# Binding a YgjP-like metallopeptidase domain

The target is a YgjP-like metallopeptidase domain-containing protein from Sphingomonadales.

Target sequence: MEQHAIEIGGELIRFQLRRSQRKTMGISVSPDQAVLVSAPDKADFADIESRVRKKAGWILDKQAEFSTRSVEATPRQFKPGETFLHLGQQYRLRVDPDRVGVVREGSRIIVGAIQPNEADRIRNRLVRWYMKEARQHLPAALERCLPVFRKEVERKPKLLIRPIKMRWGSYISATHTLILNRSLVQVSPPLIDYVVAHELAHVGYGDHGPAFTANLTEKMPDWRTRKRALEKLGLELFDAPILR

Starting minibinder: MRLEIDVEPSDDEDEPGSIDAFAYIDGKLAMSAYIPPIDPSMTPEELFEAAGNEDFFFDTLRFFGEID

Structure prediction before any mutation:
Amino acid sequence: MEQHAIEIGGELIRFQLRRSQRKTMGISVSPDQAVLVSAPDKADFADIESRVRKKAGWILDKQAEFSTRSVEATPRQFKPGETFLHLGQQYRLRVDPDRVGVVREGSRIIVGAIQPNEADRIRNRLVRWYMKEARQHLPAALERCLPVFRKEVERKPKLLIRPIKMRWGSYISATHTLILNRSLVQVSPPLIDYVVAHELAHVGYGDHGPAFTANLTEKMPDWRTRKRALEKLGLELFDAPILR
Amino acid sequence: MRLEIDVEPSDDEDEPGSIDAFAYIDGKLAMSAYIPPIDPSMTPEELFEAAGNEDFFFDTLRFFGEID
């Protein structure tokens, strides 16, 4: 059993490599953060490493999802009738064995093809659905905010959507990368816009001093109202960061 | 012990036909797996079988110490 590591974007991913008679590889993540790569006996290591680099985001996301399961501000039971948010609107959970996948319909989020009493399975499907929804909807917030910050931000940052534990978002200047918490897809677009604007304001201002505050106030005069709304709502969101 | 495996198409734009697979032990998620395509025309069930079916999951869970 071989042990390997790769570095990508400042993140270190350690994995074990197991070779066997199989036709394709597999990348597996455990609750304890372990990563196993299963590969054909004759697979070239360069090809294995290339695939792991391509899937680094997937690996890190699965590791984060396992680590966040033990820490929640408002624990969920994943029972029919329980409420979940999507873009500021409230929906009730329904479990329907006759449906496929997860769909939002009327006032419901319908999770298909599972038993109502399998909370972890329901949770996993909702987590995957929320990530898919976040990837579909959160980029629009960046597009709405960029024109307002054109003097500070000459080119569009790379956008990553991640399960983040301790914040709504971050900006990495070294790679010109905006990272947004996937849980933001639960709140209304004005609150998403606040998070994006807050991070874009950092491009010109490294701390939260008077210059940062003046810049953000000029570009988004009601940002304090949005911040308070997000803080209050965040205590009740599914899979949201825990802020001190 | 009750092992259940959900197999779903992956949202990977660069590798159409890939799958995500999730193994549950007594209803608790014990493993998440990504399996790249062999043939993009394969159904998720066909790719799951070609990748080692349940045996792959038993062996991997044993490696992780989730089962004996």

All structures and changes in binding described here are computed predictions, not laboratory measurements.

## The paired strands

The first trial makes the mutation A33L in the binder's third strand, where alanine rests against target S28. The variant ranks lower and is set aside. Leucine reaches G26 as well as S28, but binder T60 loses contact with target L36, suggesting that the extra bulk disturbs nearby packing.

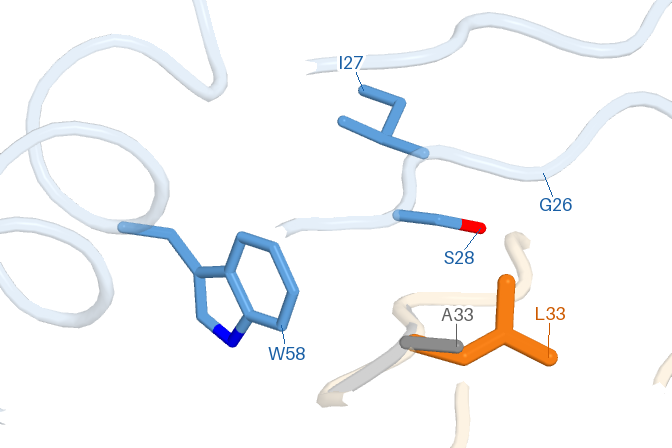
Close-up of A33L near target G26, I27 and S28, with the old side chain gray, the new one orange and target residues blue. Each close-up shows one of several predicted models, with close polar atoms joined by dashes; the description keeps to bonds found in a majority of the models.

Next door, S32M replaces a serine that touches target K62 and forms a backbone hydrogen bond with V29. The mutation is expected to enhance affinity, and this design becomes the template for further trials. Methionine preserves the strand pairing and extends to target F66. Its flexible, nonpolar chain probably suits the aromatic ring and the hydrocarbon stem of K62.

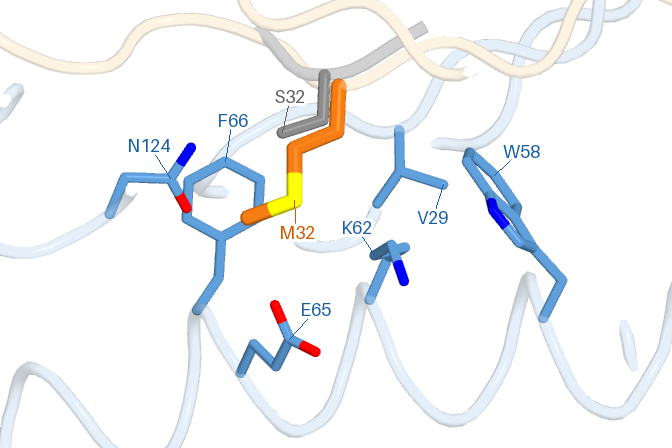
Close-up of S32M with target V29, K62 and F66.

M32N puts a short amide in place of that methionine lying against K62 and F66. The design ranks far lower, and M32 stays. No reliable bound arrangement emerges, so the cause is uncertain. Polarity alone is an incomplete explanation, since serine was tolerated, but asparagine also tends to fit poorly in β-strands.

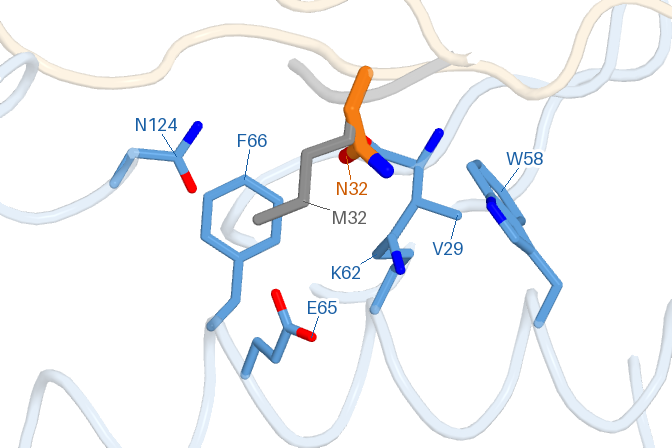
Close-up of M32N, with the variant laid onto the earlier pose beside target V29, K62 and F66.

## Flanking loops and helices

E15D shortens a binder loop residue that forms a salt bridge with target R51. The ranking is essentially unchanged, and the template keeps E15. Aspartate makes the same bridge, so either reach seems adequate.

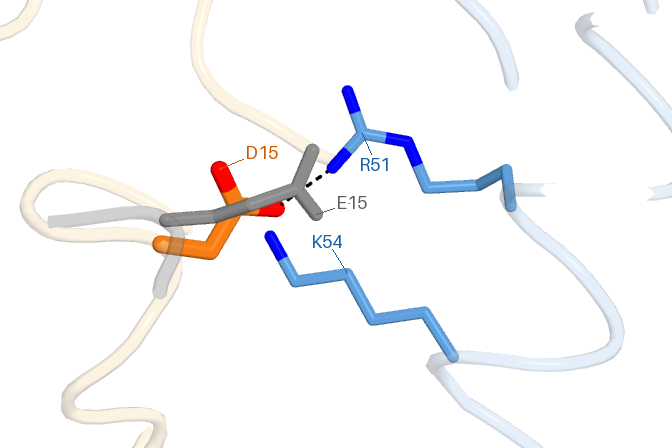
Close-up of E15D with target R51 and K54.

In the binder's second helix, F63Y adds a hydroxyl to a ring nestled against target M1, Q16 and L36. Predicted affinity holds steady, and the mutation is not adopted. Tyrosine retains those neighbours and hydrogen-bonds to Q16, a gain that may only repay the cost of taking the hydroxyl out of water.

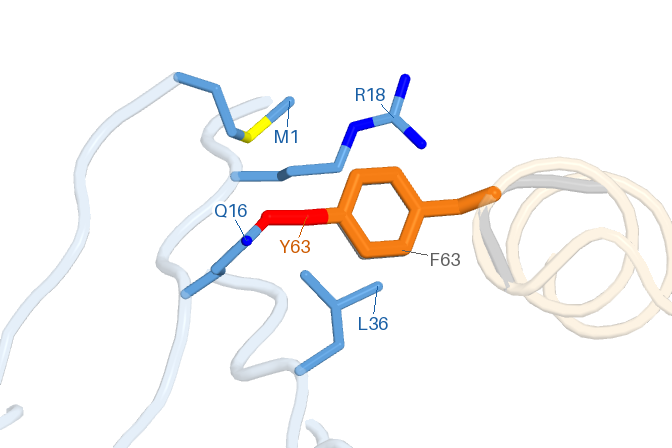
Close-up of F63Y with target M1, Q16 and L36.

A51K alters the binder's first helix, where the alanine backbone hydrogen-bonds to target R22. The modelled interface deteriorates, so alanine remains. Lysine finds no lasting partner and the backbone bond disappears. A long, positive side chain is probably ill suited to a loop bearing R22 and K23.

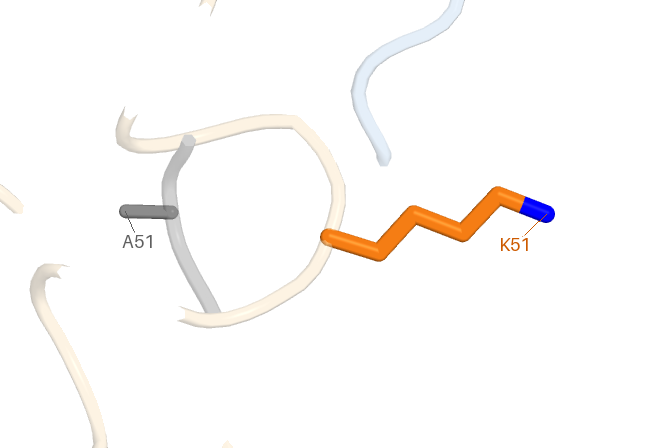
Close-up of A51K, with the old binder laid onto the new pose.

## The arginine patch

D6E lengthens an acid in the binder's first strand that lies against target R121 and forms salt bridges with R121 and R125. The variant ranks about level with the template, which retains D6. Glutamate keeps both partners and adds R128, but another ion pair on an exposed surface may be worth little.

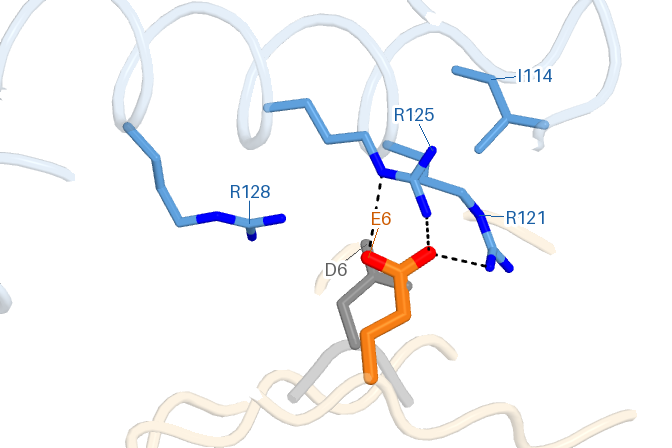
Close-up of D6E with target R121, R125 and R128.

D6Y exchanges the same arginine-bound aspartate for an aromatic residue. This is expected to reduce affinity and is not carried forward. Tyrosine makes no consistent contact, the binder shifts, and its E4 also loses a bridge to target R121. Taken with D6E, this suggests that negative charge matters more here than exact length.

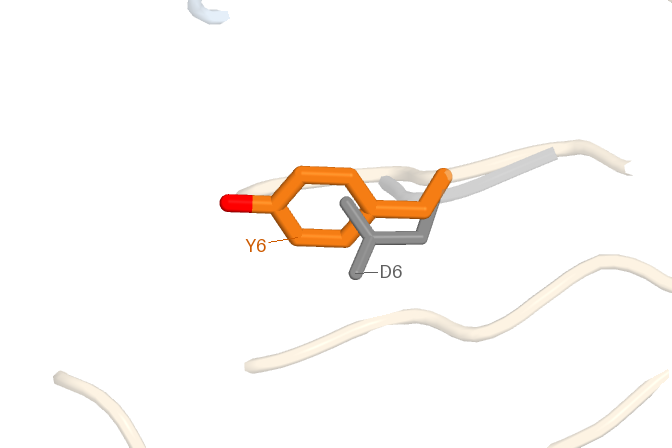
Close-up of D6Y, with the old binder laid onto the new pose.

## The binder's tail

E66K reverses the charge of a binder residue that touches target P31 and sits near the like-charged D32. The modelled interface is neither better nor worse, and E66 stays. Lysine still touches P31 and removes the apparent repulsion, which may have been weak in this solvent-accessible spot.

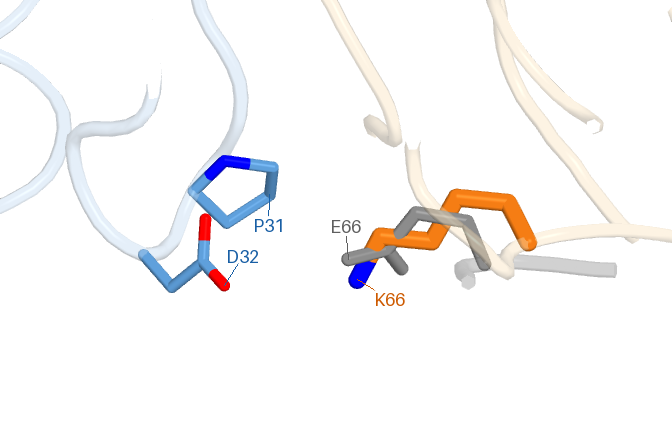
Close-up of E66K with target P31 and D32.

## Around the R22–T24 loop

E54D shortens a glutamate in the binder's first helix that has no persistent contact with the target. The modelled interface improves, and D54 joins M32 in the template. Aspartate settles against target R22 and T24, forms a salt bridge with R22, and hydrogen-bonds to T24 and the backbone of K23 and T24. The shorter chain appears to position its carboxylate well for this loop, outweighing the loss of binder A51's bond to R22.

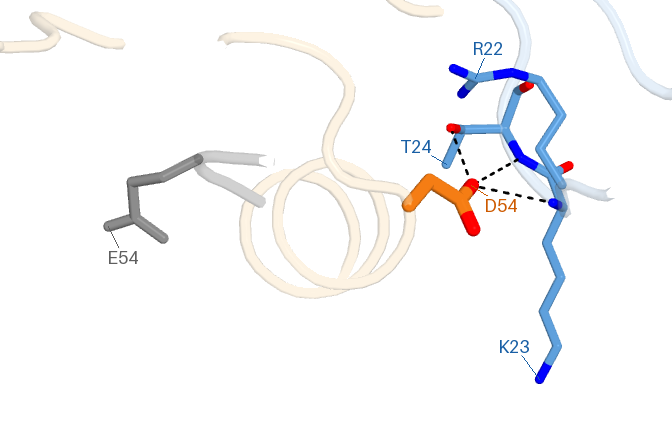
Close-up of E54D with target R22, K23 and T24, the old binder laid onto the new pose.

D54N keeps the shape of the aspartate holding this loop but removes its charge. The design ranks lower, leaving D54 in place. Asparagine fails to engage the target, although binder A51 regains its bond to R22. The site seems to require both short reach and negative charge, since neither glutamate nor asparagine reproduces the network.

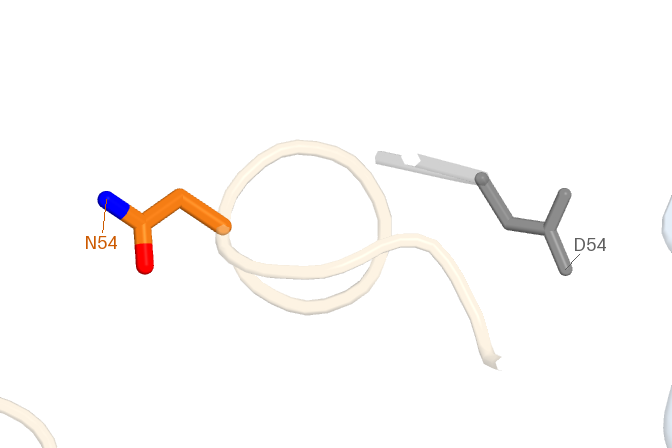
Close-up of D54N, with the old binder laid onto the new pose.

## The binder's turn and helical face

G27Y introduces a large ring into the turn before the binder's third strand, where glycine only grazes target D120 and R121. The mutation is expected to reduce affinity and is dropped. Tyrosine gains a contact with target E118, which does not explain the decline. The turn may need backbone angles that glycine adopts most easily.

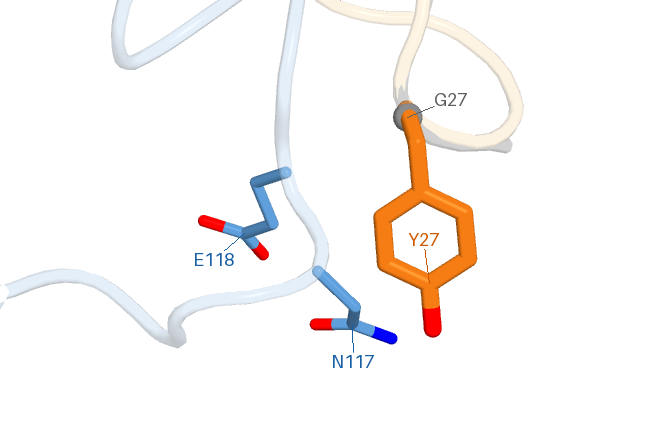
Close-up of G27Y with target N117 and E118.

Back in the first helix, D54K reverses the charge of the aspartate bonded to target R22, K23 and T24. The modelled interface deteriorates, and the template is unchanged. Lysine forms no stable contact. It cannot accept hydrogen bonds from the loop's backbone and is probably repelled by its basic side chains.

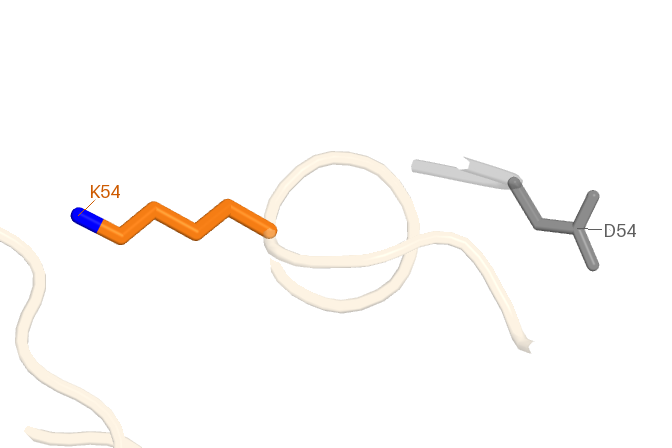
Close-up of D54K, with the old binder laid onto the new pose.

In the second helix, F64R replaces a ring that covers target S28, V29, S30, A34 and L36. The variant ranks lower, so F64 is retained. Arginine hydrogen-bonds to Q16 and the backbone of V35 but gives up the ring's packing, while binder T60 parts from L36. Polar bonds apparently cannot replace a broad nonpolar surface on this sheet.

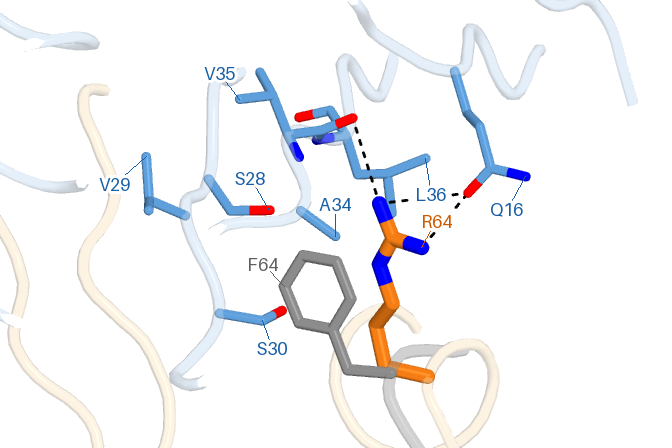
Close-up of F64R with target Q16, S28, V29, S30, A34, V35 and L36.

## Beside target K23 and T24

I38V trims a binder loop residue that leans on target K23 and T24. Predicted affinity is much the same, and isoleucine stays. Valine touches only T24, suggesting that the contact with K23 contributes little.

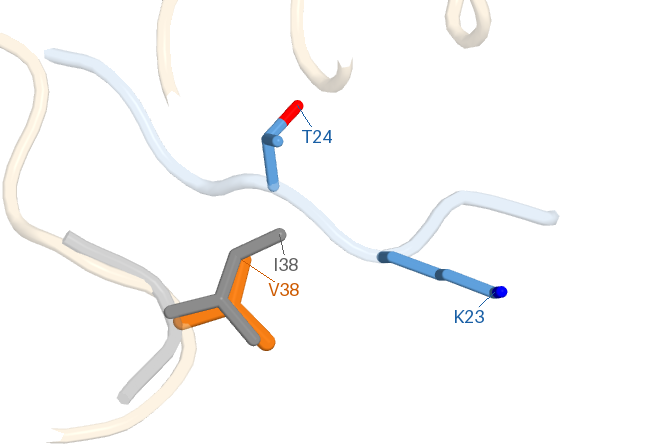
Close-up of I38V with target K23 and T24.

A51R enlarges the binder alanine that, in the present template, merely brushes target T24. The modelled interface deteriorates and the mutation is discarded. The arginine only skims R22 and T24, while binder D54 loses its hydrogen bonds to K23 and T24. As with lysine at this position, bulk and positive charge seem to unsettle the loop contacts.

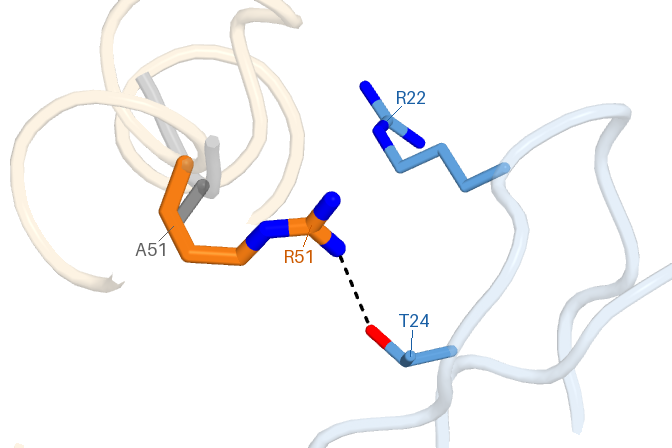
Close-up of A51R with target R22 and T24.

## The helix bearing E65 and F66

L29K changes a leucine in the binder's third strand that lies against target F66 and makes a backbone hydrogen bond to D120. The mutation is expected to enhance affinity and enters the template. Lysine loses the bond to D120 but stays against F66 and forms a salt bridge with E65, which binder M32 now touches too. It probably serves both neighbours, offering its stem to the ring and its charged tip to the acid.

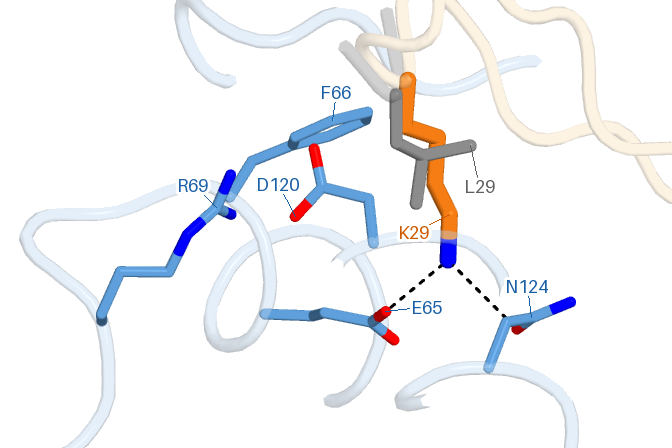
Close-up of L29K with target E65, F66 and D120.

## What the target asks of a binder

The best design combines S32M, E54D and L29K. It ranks far higher than the starting binder, and its interface is predicted with confidence.

Final sequence: MRLEIDVEPSDDEDEPGSIDAFAYIDGKKAMMAYIPPIDPSMTPEELFEAAGNDDFFFDTLRFFGEID

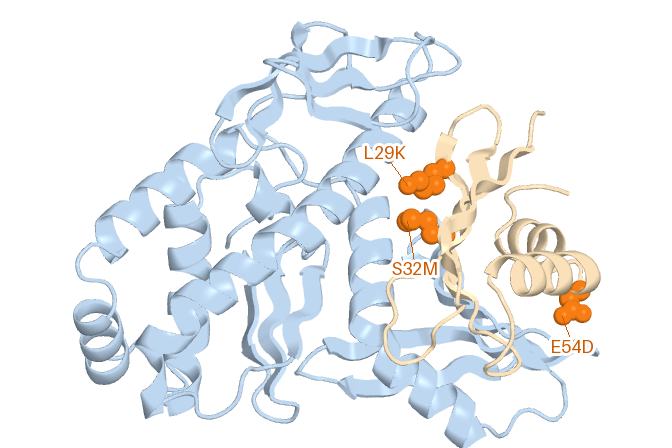
The whole final complex, with the target pale blue, the binder pale orange and side chains that differ from the start as orange spheres.

The predictions favor a binder that extends the target's sheet, pairing the backbones of its residues 32 and 34 with target V29 and I27. Along that strand, they favor a small residue at 33, methionine at 32 against target K62 and F66, and lysine at 29 to reach E65. Binder Y34 lies against target K55 and W58, though it was never varied. In the second helix, either phenylalanine or tyrosine serves at 63, while phenylalanine at 64 covers the sheet around target A34 and L36.

The target's R22–T24 loop is best met by aspartate at binder position 54, with a small residue at 51. Either acid serves at binder position 15 opposite target R51, and also at position 6, although the contacts with the arginine patch are not among those seen in the final model. Binder positions 38 and 66 tolerate the substitutions tried.

The predictions disfavor positive charge at binder positions 51, 54 and 64, leucine at 33, tyrosine at 6 or 27, and asparagine at 54 and especially at 32.